The starting design is an 89-residue minibinder that rests two helices and their connecting loop against its target, small ribosomal subunit protein uS8c from Mesangiospermae.

Target sequence: MGRRILNDALRTMVNADRRGKATALLQPISGVMVSFLNIMKHRGYIKNFEVIDPHRVGKINVELHGRIKDCKALTYRQDLRAKEIEQYRIRMLPTRQWGYVVVTTPNGVLDHEEAIRQNVGGQVLGYFH

Starting design: DLRRLLRRILARIFRYGRPILDELFDDDDDDAEMQRYFNFNFRYWFRRLGRRYGLSDDEYSDLQERAWRFFRRNKDADDEDEFLRRFDQ

Structure prediction before any mutation:
Amino acid sequence: MGRRILNDALRTMVNADRRGKATALLQPISGVMVSFLNIMKHRGYIKNFEVIDPHRVGKINVELHGRIKDCKALTYRQDLRAKEIEQYRIRMLPTRQWGYVVVTTPNGVLDHEEAIRQNVGGQVLGYFH
Amino acid sequence: DLRRLLRRILARIFRYGRPILDELFDDDDDDAEMQRYFNFNFRYWFRRLGRRYGLSDDEYSDLQERAWRFFRRNKDADDEDEFLRRFDQ
């Protein structure tokens, strides 16, 4: 799987949401993709999602409600120490109130608020707003 | 006891780090990149679980390298229980 595959799937979802569609079908599935979507659901940017037929190629059906302005996965490695997360967030996101940076950390895939709270760094996976 | 500490650290890295290594590091990445990611995770967990062990820099480096060698050889385990069974032997 790779960062490019994840980014392509996220673009599919954003394009569907921008066109006002109720759902988007993402494939191929990965554990990292599920983790990213869980964060988006928790933060209210998607309504829900479900994994379909995981024994084969597997697909994810995402329920949308028009709240995603943009969503990307980085296609390169960007490391952040815990103390660098806030500066990175300010640089990459348009406002303090909206949007999240998603980070792969030793304690799991976290958004920047949770990573700061846990005082843990890692590699940036992507962002959404 | 350092063996017990290693067991705890390796369990955490298997649980949280192995999925990242499998999914976000492709076949073209060399062992050095993967080892760097492992070492970052190892340092994180050592600080949290091993703080009472006053290891010298050399002792720490030896422990970390031994942990990496075990992890690299055994990251193909089907689940955490099997991974830890291999460590216990």
């Amino acid at each position: 799987m790779g960062r490019r595959i994840l980014n392509d799937a996220l673009r599919t979802m954003v394009n569907a949401d921008r066109r006002g569609k109720a759902t988007a079908l993402l494939q191929p599935i990965s554990g990292v993709m599920v983790s990213f979507l869980n964060i988006m659901k928790h933060r209210g940017y998607i309504k829900n999602f479900e994994v379909i037929d995981p024994h084969r190629v597997g697909k994810i059906n995402v329920e949308l409600h028009g709240r995603i302005k943009d969503c990307k996965a980085l296609t390169y490695r960007q490391d952040l120490r815990a103390k660098e997360i806030e500066q990175y967030r300010i640089r990459m996101l348009p406002t303090r109130q909206w949007g999240y940076v998603v980070v792969t950390t030793p304690n799991g895939v976290l958004d920047h608020e949770e990573a700061i709270r846990q005082n843990v760094g890692g590699q940036v996976l992507g962002y959404f707003h | 006891d350092l063996r017990r500490l290693l067991r705890r650290i390796l369990a955490r890295i298997f649980r949280y780090g192995r999925p990242i290594l499998d999914e976000l590091f492709d076949d073209d990445d060399d062992d050095a990149e993967m080892q760097r990611y492992f070492n970052f995770n190892f340092r994180y967990w050592f600080r949290r679980l091993g703080r009472r062990y006053g290891l010298s820099d050399d002792e720490y480096s030896d422990l970390q390298e031994r942990a990496w060698r075990f992890f690299r050889r055994n990251k193909d385990a089907d689940d955490e229980d099997e991974f830890l069974r291999r460590f216990d032997q």

On the binder's first helix, Glu23 hydrogen-bonds to the target's Ser30–Val32 segment, while Tyr16, Ile20 and Leu24 add packing. From the second helix, Phe40, Asn41, Tyr44 and Trp45 gather around target Pro106. In between, binder Phe25 and Asp29 meet target Arg77.

All structures and binding outcomes here are a model's in silico predictions, not measurements. Each step mutates the template, meaning the best design so far.

## Step 1: E23N/W45L

Binder Glu23 hydrogen-bonds to target Ser30 and the backbone of Gly31 and Val32, and binder Trp45 lies against target Pro106 and Asn107. With asparagine and leucine in their places, predicted affinity is far lower. The model finds no reliable placement for the variant. Asparagine may be too short for those hydrogen bonds and leucine too small for that loop, but the two effects cannot be separated.

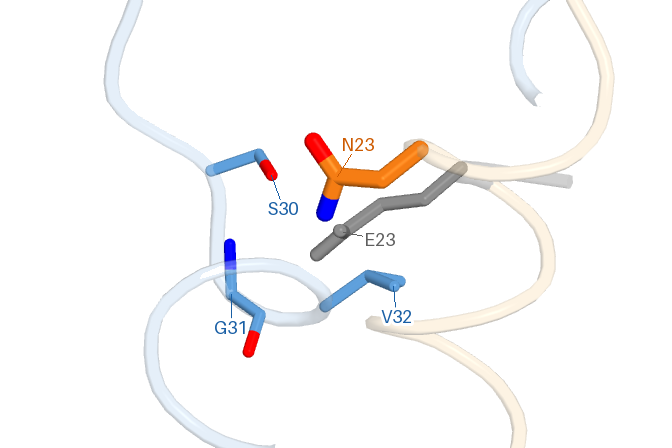
E23N beside target Ser30, Gly31 and Val32, with the old side chain in gray, the new one in orange and target residues in blue. Dashes in these pictures mark polar contacts in a single prediction; only those that persist from model to model count as bonds in the text.

## Step 2: F25L/F40L

Leucine replaces two binder rings: Phe25, which leans on target Arg77, and Phe40, which covers target Pro106, Gly121 and Gly122. The variant ranks far worse, and its binding mode is uncertain. Losing flat aromatic surface is a plausible cause, though either mutation could be responsible.

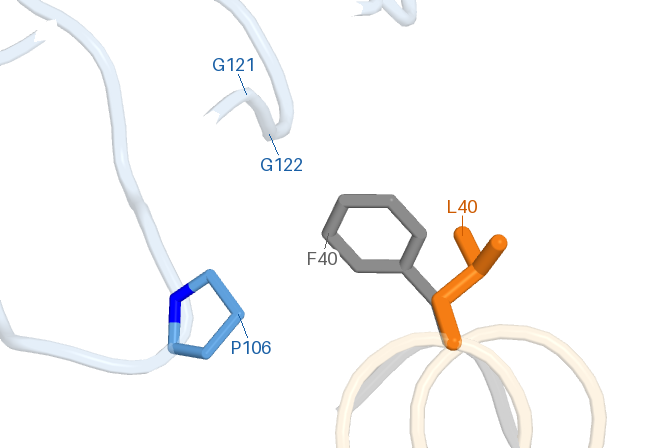
F40L near target Pro106, Gly121 and Gly122, with the variant laid onto the template's pose.

## Step 3: Y16Q/Y44N

Two binder tyrosines become amides. Both touch target Pro106, with Tyr16 also reaching target Asn107 and Tyr44 reaching target Val120. The modelled interface deteriorates sharply, leaving no trustworthy contacts to read. Smaller polar groups probably cover this patch less well, but the pair does not show which tyrosine matters.

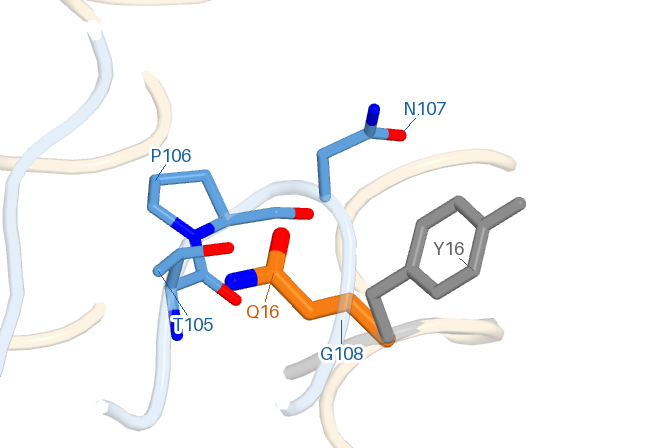
Y16Q with target Thr105 through Gly108, the variant superimposed on the template's pose.

## Step 4: I20L

Binder Ile20, which sits against target Thr104, changes to its isomer leucine. This single mutation underperforms by a wide margin in silico, and no dependable complex emerges. Since size and hydrophobicity hardly change, the site likely depends on the shape of isoleucine, which branches closer to the backbone.

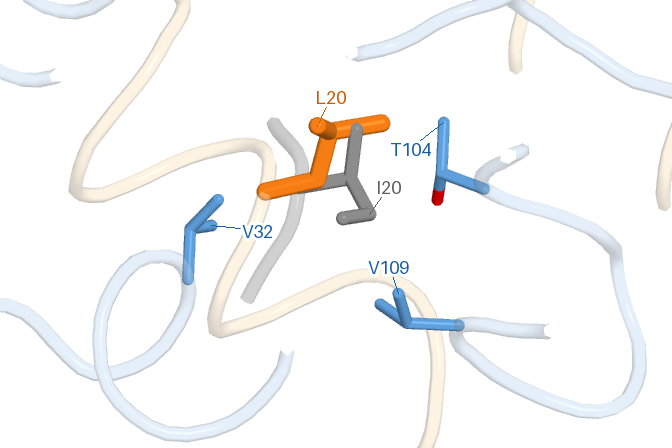
I20L among target Val32, Thr104 and Val109.

## Step 5: Y44D

Aspartate replaces binder Tyr44, whose ring spans target Pro106 and Val120. Predicted affinity is much lower, so the starting design remains the template. The model cannot settle on a pose. A short, charged side chain presumably cannot cover two nonpolar residues, and it would be costly to strip of water beside them.

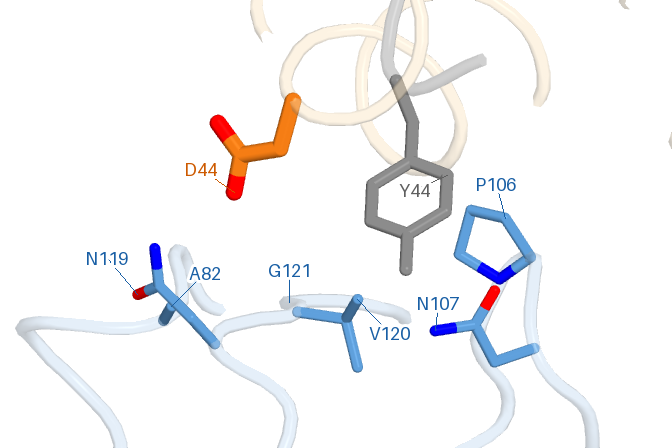
Y44D with nearby target residues including Pro106, Asn107 and Val120.

## Step 6: D31E/F40N

Binder Asp31, which has no consistent target contact, becomes glutamate, and binder Phe40 gives way to asparagine over target Pro106, Gly121 and Gly122. The pair ranks better and becomes the template.

Neither new residue holds a steady contact. Elsewhere, binder Asp30 takes over from Asp29 in the salt bridge to target Arg77, binder Tyr16 reaches target Gly108, and binder Trp45 hydrogen-bonds to the backbone of target Pro106. The benefit may come from a small shift in seating, which cannot be assigned to either mutation alone.

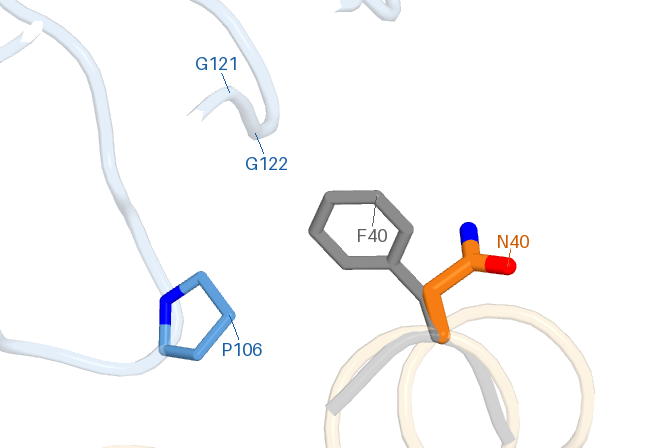
F40N facing target Pro106, Gly121 and Gly122.

## Step 7: P19D

Pro19, in the binder's first helix, only grazes target Val32. With aspartate there, the modelled interface improves, and the mutation is kept.

Asp19 rests on target Gly31. Binder Ile20 and Glu23 gain packing against target Val32 and Ser30 respectively, while binder Trp45 loses its packing on target Pro106. Proline lacks the backbone NH that a helix uses for hydrogen bonding, so removing it may help this helix lie along the target.

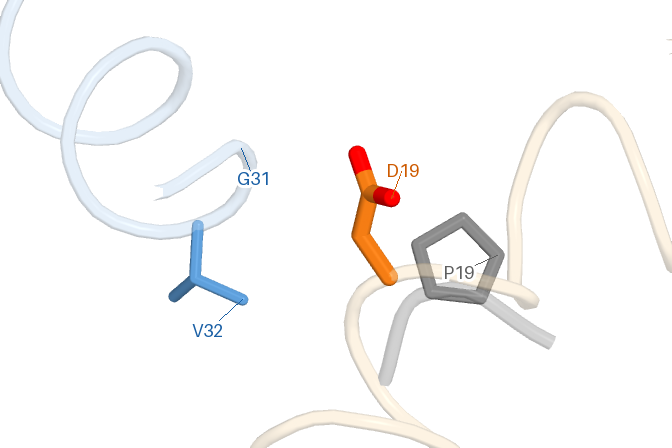
P19D next to target Gly31 and Val32.

## Step 8: N41Q

Binder Asn41, in contact with target Pro106, grows by one methylene to glutamine. The result underperforms the template in silico. Gln41 still touches the proline, and binder Tyr16 gains contact with it too, so the contacts do not explain the decline. The longer side chain may be awkward in a confined space.

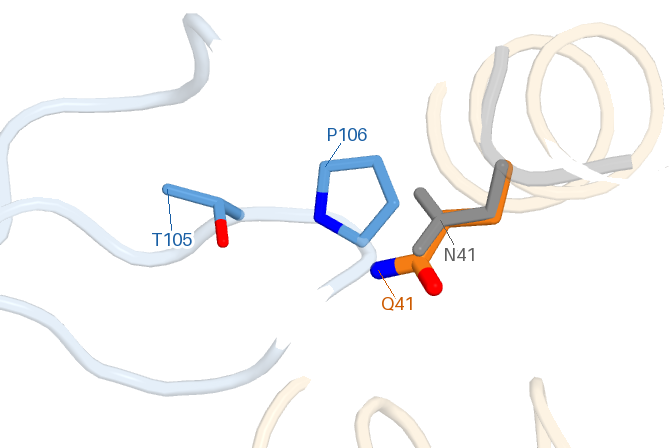
N41Q beside target Thr105 and Pro106.

## Step 9: N41S

The same binder asparagine, against target Pro106, now shrinks to serine. Predicted affinity is higher, and Ser41 joins the template.

Serine keeps the proline contact. Binder Ile20 now reaches target Val109 and binder Tyr44 reaches target Asn107, although binder Tyr37 loses its packing on target Thr104. Serine ranks above asparagine and asparagine above glutamine, which suggests that a small residue here lets its neighbours approach the target.

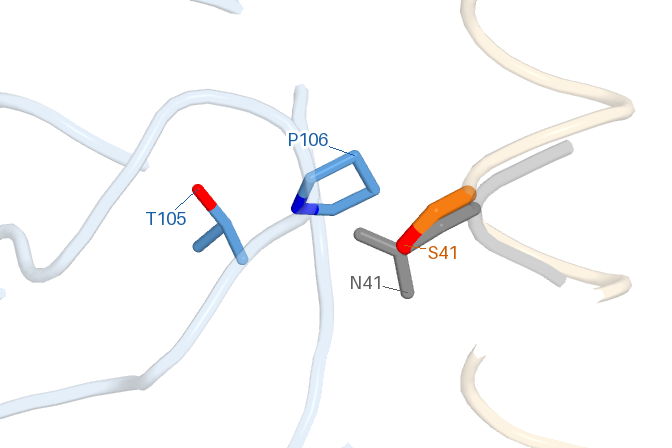
N41S beside target Thr105 and Pro106.

## Step 10: D19E

Binder Asp19, resting on target Gly31, lengthens to glutamate with the same charge. The design ranks far worse. Glu19 only brushes target Gly31 and Val32, binder Ile20 loses target Val109, and binder Trp45 loses target Asn107. Negative charge and the absence of proline thus seem insufficient, and aspartate's short reach probably matters too.

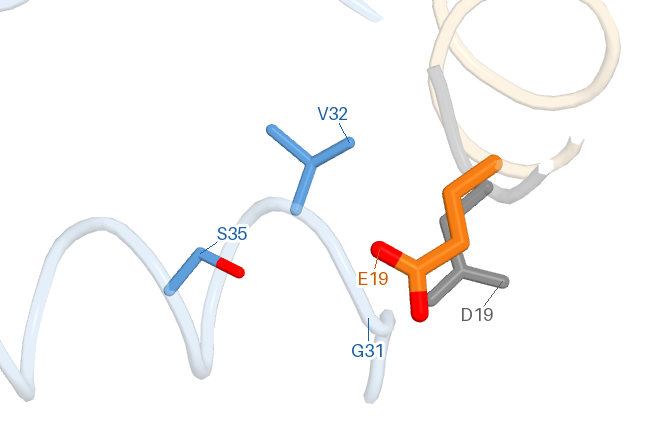
D19E with target Gly31, Val32 and Ser35.

## Step 11: Y16S/D19Y

Serine replaces binder Tyr16, which lies on target Asn107 and Gly108, and tyrosine replaces binder Asp19 at target Gly31. Predicted affinity falls steeply, with no credible docking arrangement. A bulky ring at binder position 19 may fit poorly, in line with the glutamate result, though this step alone cannot apportion the loss.

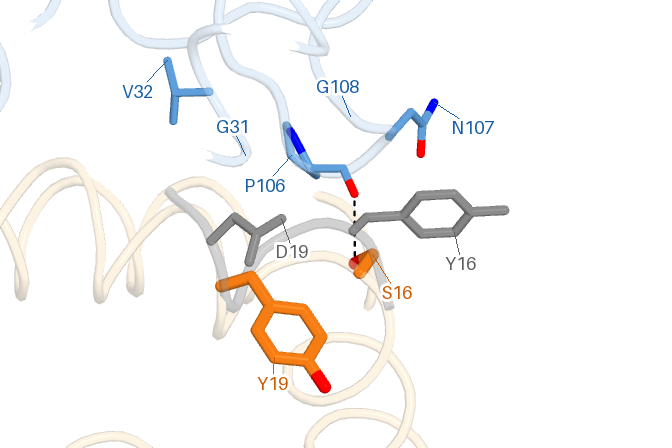
Y16S/D19Y with target Gly31, Val32 and Pro106 through Gly108.

## Step 12: Y44V

Binder Tyr44, now touching target Pro106, Asn107 and Val120, becomes valine. The modelled interface deteriorates greatly, and the binder's position is unresolved. Both nonpolar valine and charged aspartate fare badly here, so the likely requirement is the reach and breadth of the ring.

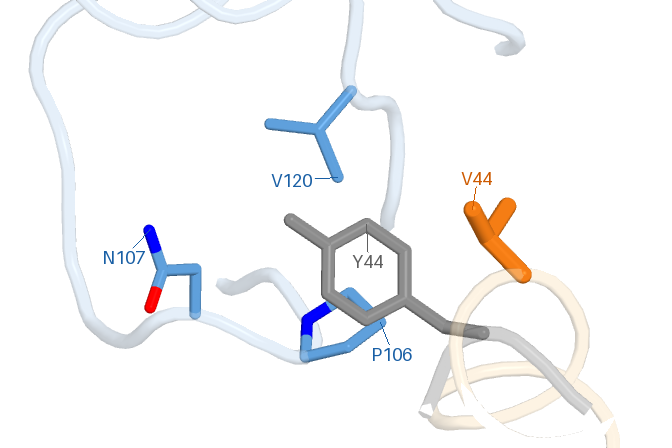
Y44V near target Pro106, Asn107 and Val120, with the variant overlaid on the template's pose.

## Step 13: Y16S/N40F

Binder Tyr16, on target Asn107 and Gly108, again becomes serine, while binder Asn40, which scarcely meets target Pro106, reverts to phenylalanine. This combination outperforms the template in silico, and both mutations carry forward.

Ser16 retains target Asn107, and Phe40 again covers target Pro106, Gly121 and Gly122. Binder Ile20 picks up target Gly108, binder Leu24 gains target Val32, and binder Tyr37 hydrogen-bonds to the backbone of target Thr104. Glycines leave backbone exposed for a ring to lie on, which may favor Phe40, but neither mutation is isolated and step 6 improves without that ring. Because serine is tolerated here, D19Y becomes the likelier cause of the loss in step 11.

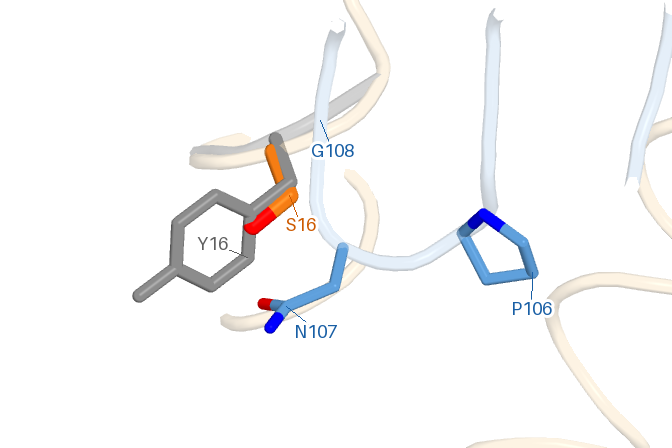
Y16S alongside target Pro106, Asn107 and Gly108.

## Step 14: I20R/F40M

Arginine replaces binder Ile20, nestled among target Thr104, Gly108 and Val109, and methionine replaces binder Phe40 on target Pro106, Gly121 and Gly122. The variant ranks far below the template and has no convincing pose. A long, charged side chain probably suits poorly a site where even leucine does badly, although methionine may contribute.

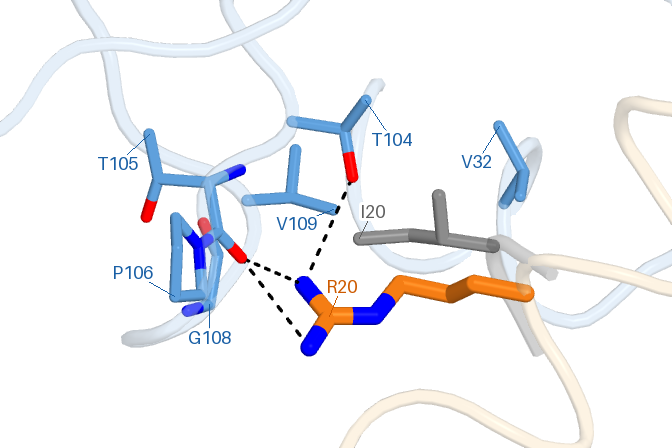
I20R with target residues including Val32, Thr104, Gly108 and Val109.

## Step 15: F25Y/D30A

Both mutated binder residues engage target Arg77, Phe25 through packing and Asp30 through a salt bridge. With tyrosine and alanine in their places, predicted affinity is lower.

Tyr25 stays on the arginine and adds a hydrogen bond to target Gln123. Ala30 hardly reaches the arginine, and binder Asp26 loses its hydrogen bond to the backbone of target Gly2. The lost polar interactions plausibly outweigh the new one, though neither mutation is tested alone.

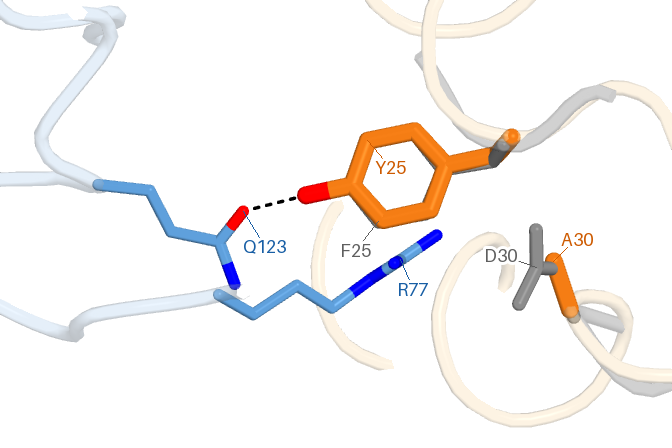
F25Y/D30A around target Arg77 and Gln123.

## Step 16: E33N

Binder Glu33, which lies against target Arg77, changes to the shorter, neutral asparagine. The modelled interface deteriorates. Asn33 makes only marginal contact with the arginine, suggesting that glutamate supplies useful reach and perhaps electrostatic attraction, even without a salt bridge.

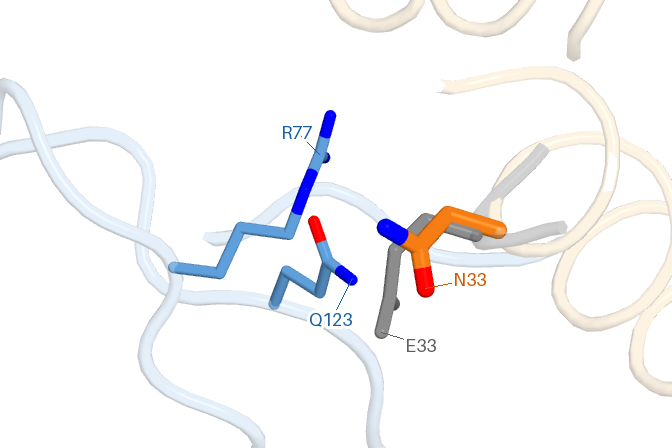
E33N near target Arg77 and Gln123.

## Step 17: L24G

Glycine removes the side chain of binder Leu24, which fits against target Arg3, Val32 and Leu125 while its backbone hydrogen-bonds to target Arg77. In silico, the variant underperforms severely.

Gly24 merely skims target Gly2. Binder Glu23 loses its hydrogen bonds to the backbone of target Gly31 and Val32, and binder Phe25 leaves target Arg77. That arginine instead forms a salt bridge with binder Glu33 and sits against the like-charged binder Arg36. Leucine likely acts as a hydrophobic anchor for its neighbours, and flexible glycine may also loosen the helix end.

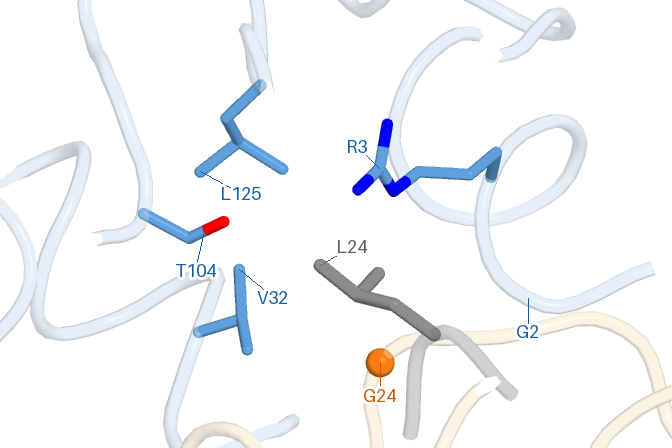
L24G with target Gly2, Arg3, Val32, Thr104 and Leu125.

## The final template

The best design is the one from step 13. It carries Y16S/P19D/D31E/N41S, with the original Phe40 restored. It ranks far better than the start, and its interface is predicted with confidence.

Final design: DLRRLLRRILARIFRSGRDILDELFDDDDDEAEMQRYFNFSFRYWFRRLGRRYGLSDDEYSDLQERAWRFFRRNKDADDEDEFLRRFDQ

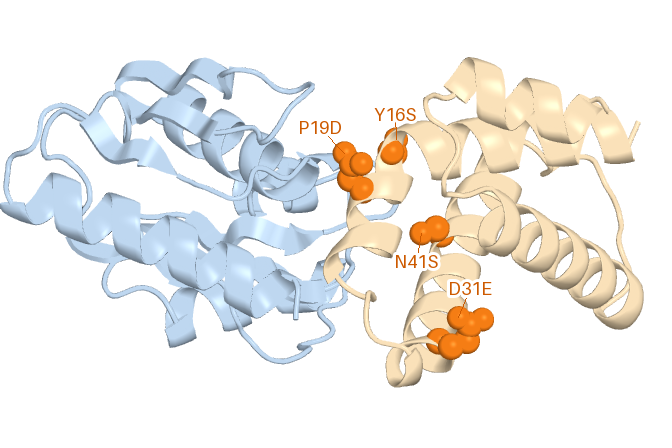
The whole final complex, with the target in pale blue, the binder in pale orange and side chains that differ from the start as orange spheres.

## What the target wants

On the binder's first helix, the predictions favor isoleucine at 20 against target Thr104, Gly108 and Val109, and leucine at 24 against target Arg3, Val32 and Leu125. A short aspartate at binder position 19 suits target Gly31. Binder Glu23 supplies hydrogen bonds to target Ser30–Val32, although its contribution is never isolated.

Around target Pro106, they favor a binder with a broad tyrosine at 44 and a small serine at 41. Binder Ser16, Phe40 and Trp45 complete this patch, with support only from paired mutations. Around target Arg77, they favor glutamate at binder position 33 and, less certainly, Phe25 with the salt-bridging Asp30.

The predictions argue against stripping the side chain from binder position 24, shrinking the ring at 44, lengthening 19 or 41, or removing the acids that face target Arg77. Even conservative mutations such as I20L and D19E sharply lower predicted affinity, so side-chain shape and length deserve as much attention as chemical class.